# Editing a nanobody against a mycobacterial acetyltransferase

The surface this nanobody covers is a patch of beta strands and adjoining loops on a ribosomal-protein-alanine acetyltransferase from Mycolicibacterium. It mixes aromatic and small hydrophobic side chains with charged ones.

Target sequence: MGWVDPPTEAEVAELLDATVDAVVTGDAALLVAEVDGQPAGFAYWRRYARPTHRPHADVEKVAVDPRWQGLGIGRLLMQGLIRAATESHVEVLTLDLRADNKRAARLYESLDFKRYGVLERFVAVGELRYDKLFYALDLRRLP

Starting nanobody: EVQLVESGGGLVQAGGSLRLSCVASGIIPDDDFLAWYRQPPGNERDWVATIVLDITFYADSVKGRFTVSRDNAKNTLYLQMNSLEPEDTATYYCWDSDDDIWGQGTLVTVSS

Predicted complex (target, then binder):
């Protein structure tokens, strides 16, 4: 029986035999996903350095080992980041990505991140140009 | 694209030590996964150790004997291998998670 709807966090963890651990400070959270004791991905946020933006944090990296991509590890990491942000009293999480990364955009939207901006042709790779998308999750509005 | 070059391999007696180096051609972000893998003769490539944001992870078979580290000023990843055993004989590769980049490998031979 294949999955018709997106898998839940529990379904992903069971299928991959994956665990997620967190290291949280007052200014940052790092989550690491492991498969068979091997690190398979990580994600982290940091609070903004500017004093007037300190209640908020930016998701600076979400990385999944290419050998395990497409298997839901990114979702597990993001769910853990959001939980860590809530527990740390972060008010807004922000992130940005290259517009051609449609899988990541769909993941973030499924977690209630809302797109708030686009910088057209902002990311330069040699002669290529890509749009940059900006998303936010307002944790003050979650139940 | 960053290129990775391993060095420091060689022949060593059981119980000995070696330090492997992996030099990058450019700056590698602190938040990339940097790892060592090894491929024993006639076998598949196995994970050895990983470093990300100065947090380190080790395969059970090397814990307590191997140490992974990085020197950002030199764009270099290291693997300090102590108490070497004949089963550590392999070609050792370094790997960067961004774009799945591999080095060409350095051979370590541990004699009985």
């Amino acid at each position: 029986m294949g999955w018709v709807d997106p898998p839940t966090e529990a379904e992903v963890a069971e299928l991959l035999d994956a665990t997620v651990d967190a290291v949280v400070t007052g200014d940052a959270a790092l989550l690491v996903a492991e498969v068979d004791g091997q690190p398979a991905g990580f994600a982290y946020w940091r609070r903004y350095a500017r004093p007037t933006h300190r209640p908020h944090a930016d998701v600076e990296k979400v990385a999944v080992d290419p050998r395990w991509q497409g298997l839901g590890i990114g979702r597990l990491l993001m769910q853990g980041l959001i939980r860590a942000a809530t527990e740390s009293h972060v008010e807004v999480l922000t992130l940005d990505l290259r517009a051609d990364n449609k899988r990541a955009a769909r993941l973030y939207e499924s977690l209630d991140f809302k797109r708030y901006g686009v910088l057209e042709r902002f990311v330069a790779v040699g002669e290529l140009r890509y749009d940059k998308l900006f998303y936010a999750l307002d944790l003050r509005r979650l139940p | 694209e960053v290129q990775l070059v391993e060095s420091g391999g060689g022949l060593v007696q059981a119980g000995g030590s070696l330090r492997l180096s992996c030099v990058a051609s450019g700056i590698i972000p602190d938040d990339d996964f940097l790892a060592w893998y090894r491929q024993p003769p006639g076998n598949e490539r196995d994970w050895v150790a990983t470093i990300v944001l100065d947090i380190t992870f080790y395969a059970d078979s090397v814990k307590g004997r191997f140490t992974v580290s990085r020197d950002n000023a030199k764009n270099t990843l290291y693997l300090q291998m102590n108490s070497l055993e004949p089963e550590d004989t392999a070609t050792y590769y370094c790997w960067d998670s961004d774009d799945d980049i591999w080095g060409q490998g350095t051979l370590v031979t541990v004699s009985s």

Residues are numbered sequentially along each chain, not by an antibody scheme. Every structure and outcome here is predicted by a model rather than measured. Each variant edits the nanobody and is compared with the incumbent, the best design so far.

## 1. D31N and F57Y

In CDR1, D31 forms a salt bridge with target K61 and a hydrogen bond with Y44. In CDR2, F57 rests against target V32.

Predicted affinity increases, and both edits are kept. The pose shifts: N31 gives up the salt bridge but hydrogen-bonds to Y44 and E60, while Y57 touches P39 as well as V32. A neutral amide may suit acidic E60 better, though either edit could be responsible.

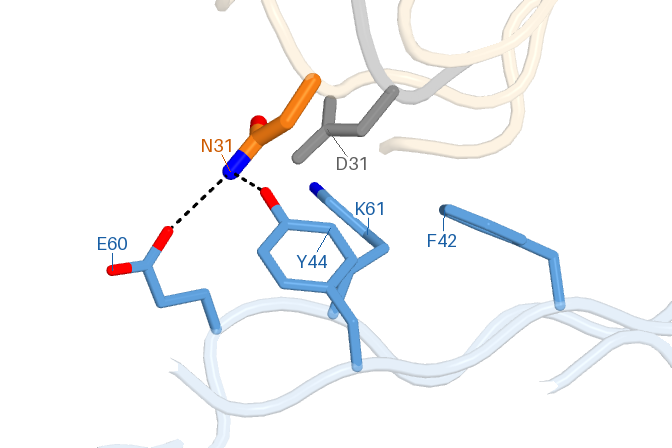
D31N near target Y44, E60 and K61, with the old side chain gray, the new one orange and target residues blue. Only one of the repeated predictions is pictured each time, with dashes for its possible hydrogen bonds; the text follows the consensus of the predictions, so the two can differ.

## 2. V52F and Y57F

These CDR2 edits replace V52, which lies against target F42, and Y57, which covers V32 and P39.

The variant scores below the incumbent. F52 meets Y44 instead, F57 has no lasting contact, and the binder's N31 loses Y44. Added bulk at 52 or the missing hydroxyl at 57 could be to blame.

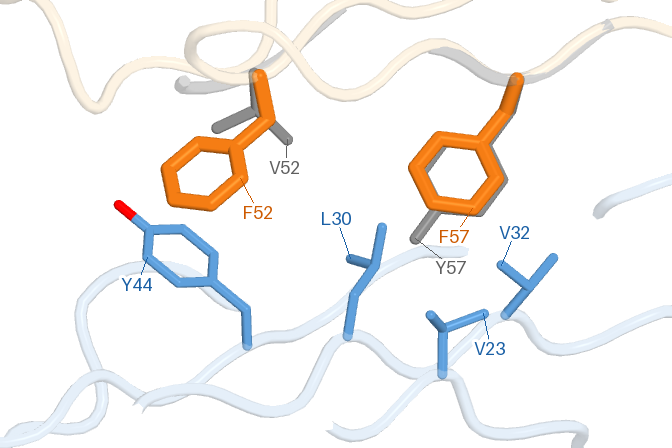
V52F and Y57F near target L30, V32 and Y44, with the old binder overlaid on the new pose.

## 3. L53W

L53, in CDR2, only grazes target L30, Y44 and R46.

Predicted affinity is about the same, so leucine stays. Tryptophan does settle against L30 and Y44, but extra hydrophobic contact here apparently adds little.

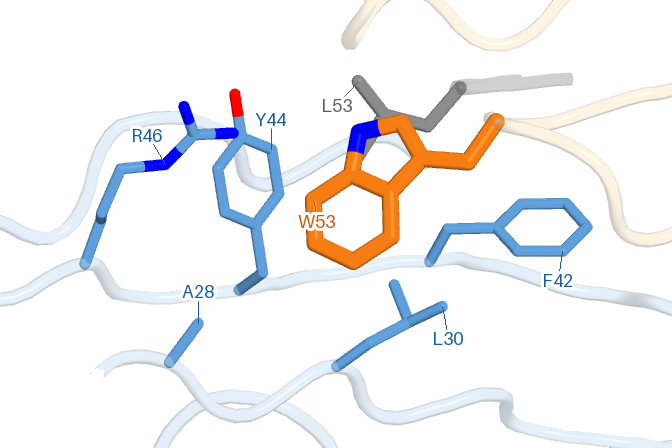
L53W beside target L30, F42, Y44 and R46.

## 4. W95I

W95, in CDR3, leans on the target's loop residue P66.

Predicted affinity decreases, and the model cannot place the binder with confidence. Proline rings stack well on aromatic faces, which isoleucine lacks.

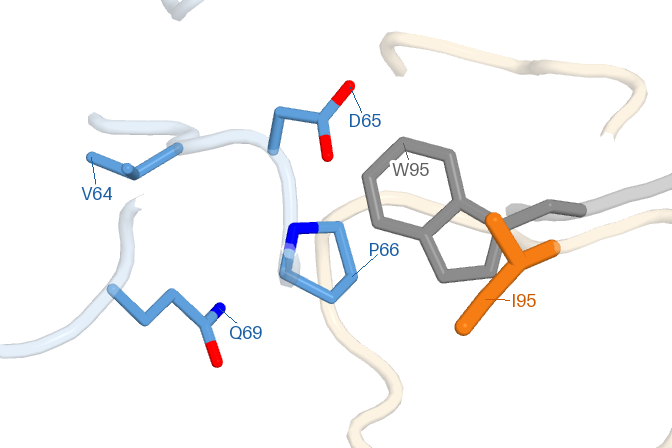
W95I beside target V64, D65 and P66.

## 5. F33G and D100L

CDR1's F33 lies across target G41, F42 and A63, while CDR3's D100 brushes P66 and Q69.

This pair scores far below the incumbent, with no reliable pose. Removing the ring probably leaves a gap over the strands, although D100L may also contribute.

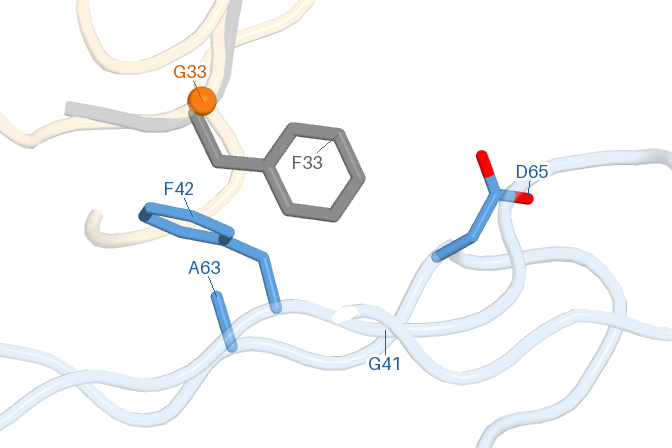
F33G near target G41, F42 and A63, overlaid on the earlier pose.

## 6. I55L

I55, in CDR2, sits against target L30.

Predicted affinity is essentially unchanged, and the edit is dropped. Leucine only skims L30, suggesting that a close fit here matters little.

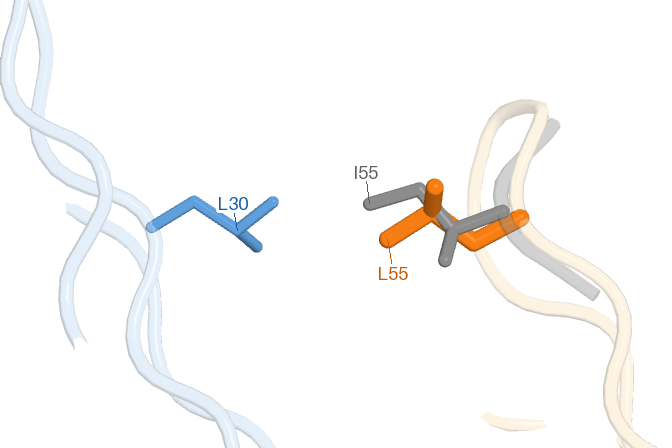
I55L beside target L30.

## 7. F33H and W95L

This variant replaces both the ring over target G41, F42 and A63 and the ring on P66.

Predicted affinity is much lower, and the binder's placement becomes uncertain. Histidine is smaller and more polar than phenylalanine, and leucine offers proline no flat face. Their separate costs are unknown.

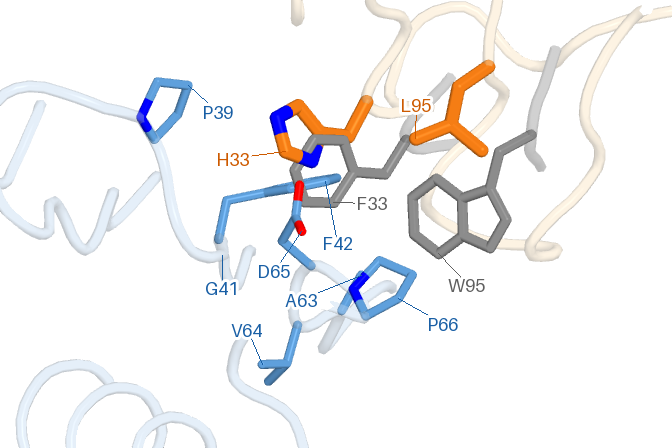
F33H and W95L near target G41, F42, A63 and P66.

## 8. Y57R

Arginine replaces the tyrosine resting on target V32 and P39.

Predicted affinity decreases sharply, and no dependable pose emerges. A flexible, charged chain is probably a poor cover for these nonpolar residues.

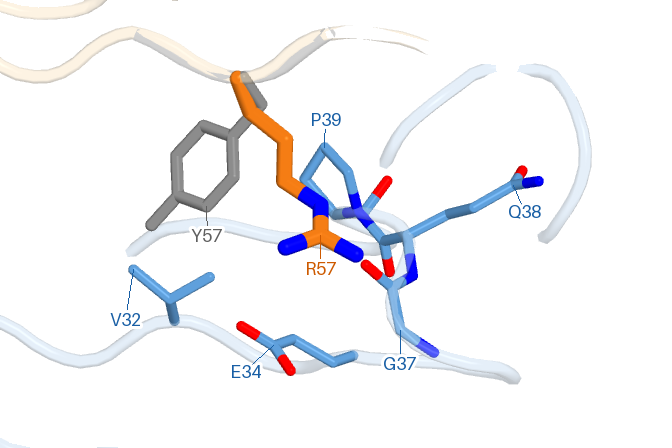
Y57R near target V32, E34 and P39, overlaid on the earlier pose.

## 9. Y57M

The same tyrosine, over target V32 and P39, becomes methionine.

The variant scores below the incumbent, again without a trustworthy pose. Hydrophobicity alone seems insufficient, which points to tyrosine's ring, its hydroxyl or both.

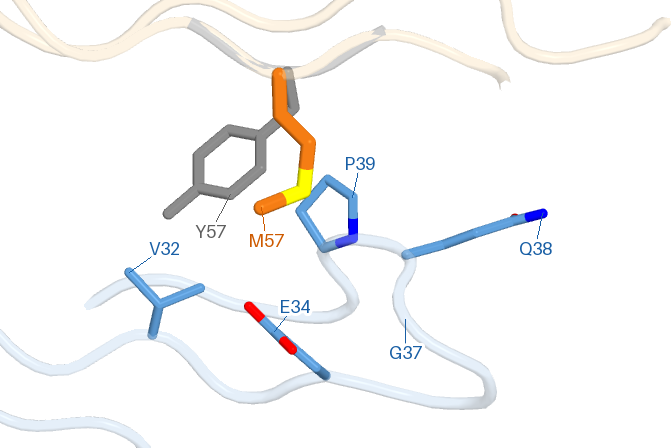
Y57M near target V32, E34 and P39, overlaid on the earlier pose.

## 10. L53Q

Glutamine replaces the leucine lightly touching target L30, Y44 and R46.

Predicted affinity is higher, making this the incumbent. Q53 itself only grazes L30 and Y44. Elsewhere, the binder's D98 gains a salt bridge to target K61, while N31 loses its hydrogen bond to Y44. The benefit may be indirect, through a small rearrangement of the loops.

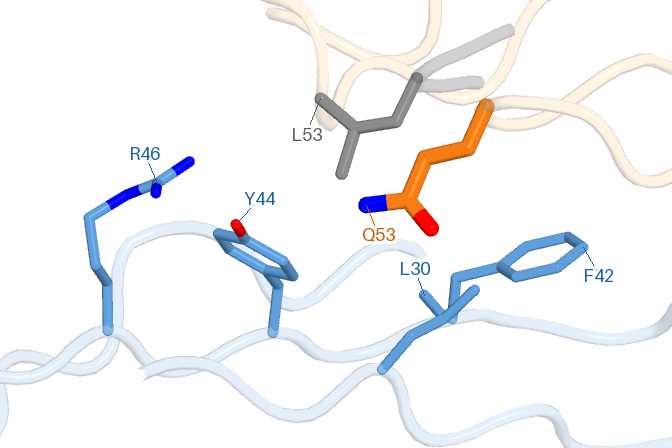
L53Q beside target L30, F42, Y44 and R46.

## 11. Y57K

In the new incumbent, Y57 hydrogen-bonds to target E34 and lies against P39 and F42.

With lysine, predicted affinity is far lower and the pose is unresolved. Lysine could in principle pair with E34, but charge apparently cannot replace the ring's fit.

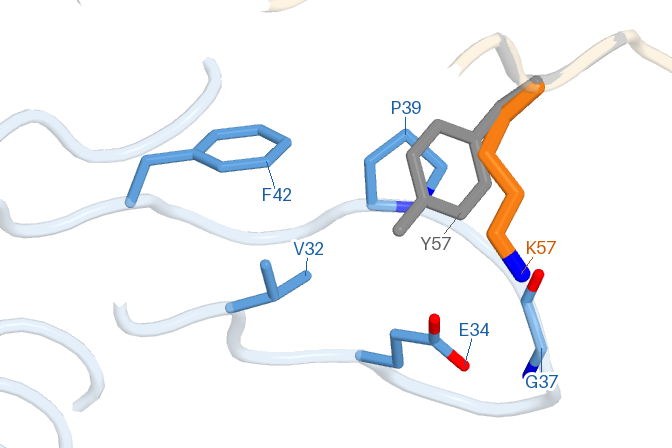
Y57K near target E34, P39 and F42, overlaid on the earlier pose.

## 12. F33Y and Y57R

F33 touches target G41, F42, A63 and D65, while Y57 engages E34, P39 and F42.

Predicted affinity decreases steeply. Y33 keeps G41 and F42 and reaches P39, but leaves A63 and D65. R57 retains only P39. Since Y57R was already costly alone, the effect of the added hydroxyl at 33 is unclear.

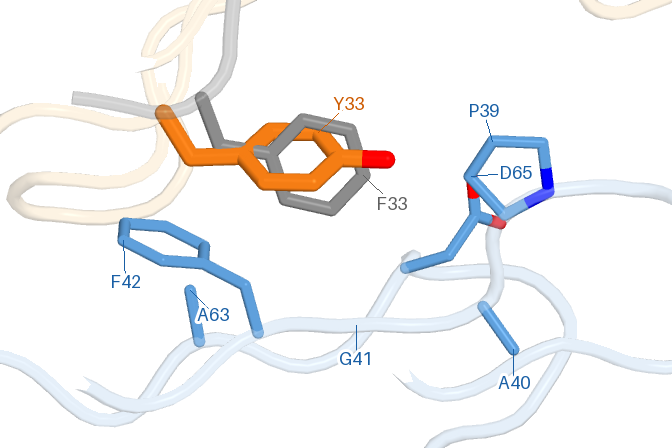
F33Y beside target P39, G41, F42 and A63.

## 13. D99Y

D99, in CDR3, makes no consistent contact with the target.

The variant scores above the incumbent and replaces it, although Y99 has no stable contact either. The binder's D32 and Q53 now reach target F42, and W95 reaches V64. Meanwhile, N31 loses Y44 and E60, and Y57 loses F42. These contacts do not clearly explain the gain; altered loop shape or reduced negative charge might.

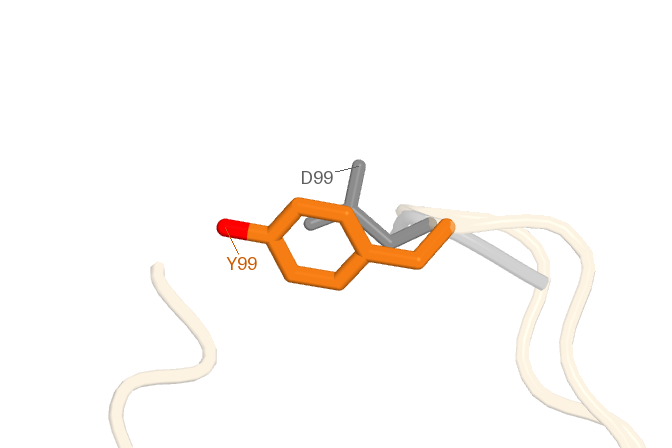
D99Y, with no target residue near enough to draw.

## 14. F33M and D100N

F33 now spans target G41, F42, A63, V64 and D65, and D100 hydrogen-bonds to Q69.

Predicted affinity is much lower. N100 preserves the hydrogen bond, whereas M33 picks up P39 and loses A63 and V64. The binder's N31 regains Y44, but the contacts gained with D99Y disappear. Losing the rigid ring is the likelier cause, though the edits are not separated.

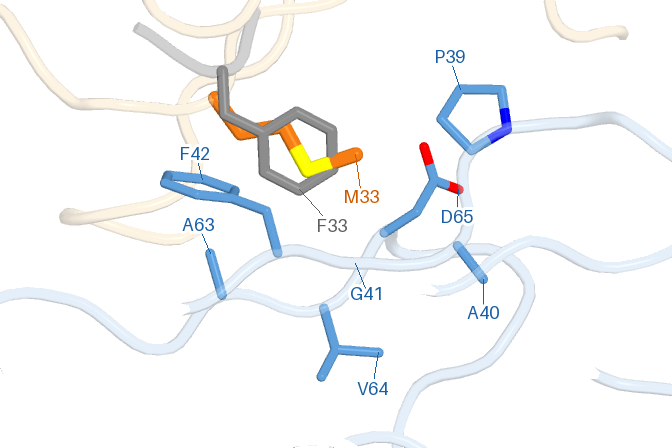
F33M beside target P39, G41, F42, A63 and V64.

## 15. V52F

V52, which rests on target F42, is now edited alone.

The variant scores far below the incumbent. F52 contacts L30 instead. The binder's Y57 gains V32 and F42, but D32 loses F42, F33 loses D65, and framework Y37 loses its hydrogen bond to target R67. The ring seems too large for valine's place, unsettling contacts well beyond it.

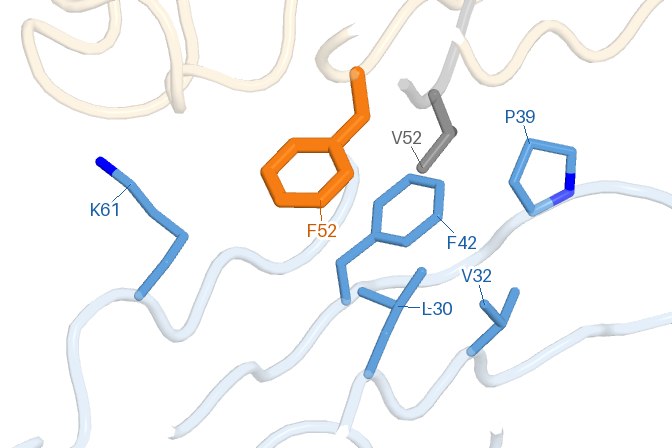
V52F near target L30, V32 and F42.

## 16. V52F and D100N

These edits replace the valine on target F42 and the aspartate bonded to Q69.

Predicted affinity decreases greatly. The pose shifts, with F52 against Y44 and N100 scarcely reaching Q69. The binder's D32 loses F42, F33 loses G41, and Y37 loses its bond to R67. Bulk at 52 could account for much of this, given its cost alone.

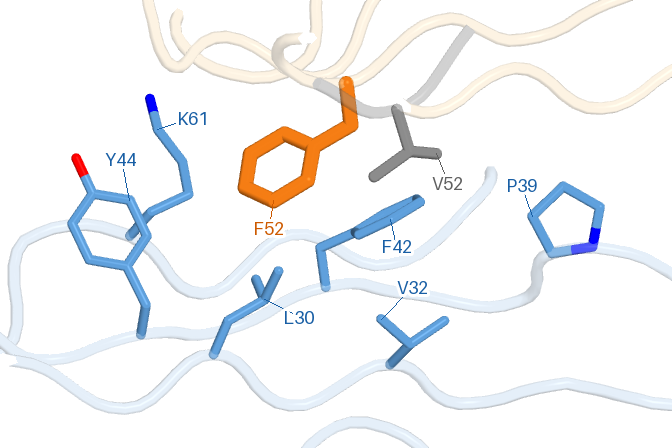
V52F near target L30, F42 and Y44.

## What this target wants

The best design is variant 13, carrying D31N, L53Q, F57Y and D99Y. Its predicted affinity is far higher than the starting nanobody's, and its modelled interface is moderately confident.

Final nanobody: EVQLVESGGGLVQAGGSLRLSCVASGIIPDNDFLAWYRQPPGNERDWVATIVQDITYYADSVKGRFTVSRDNAKNTLYLQMNSLEPEDTATYYCWDSDYDIWGQGTLVTVSS

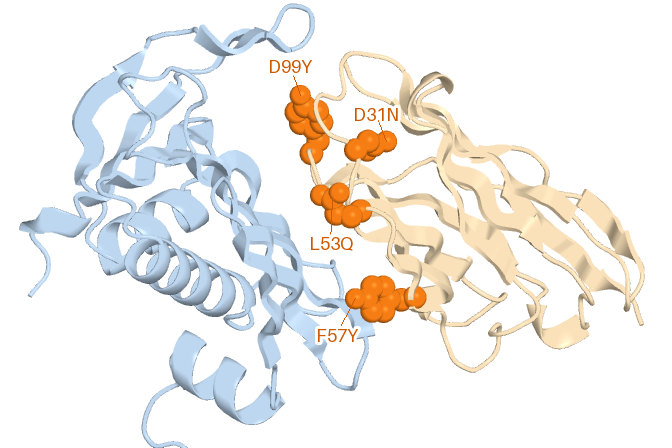
The final complex, with the target pale blue, the binder pale orange and the changed side chains as orange spheres.

The predictions favor three aromatic anchors on the binder: phenylalanine at 33 over target G41, F42 and A63; tyrosine at 57 against P39, bonded to E34; and tryptophan at 95 on P66. The evidence for 33 is less direct, since it was only edited in pairs. Position 52 favors a compact valine against target F42.

Polar contacts surround these anchors. The binder's D32, S97 and D98 engage target K61, D30 bonds to Y44, D100 to Q69, and Y37 to D65 and R67, although none was tested alone. Glutamine is preferred at 53 and tyrosine at 99, probably for indirect reasons.

The predictions argue against trading the anchor rings for aliphatic or positively charged chains, and against a bulky ring at 52. Extra hydrophobic bulk at 53 brings no clear predicted gain.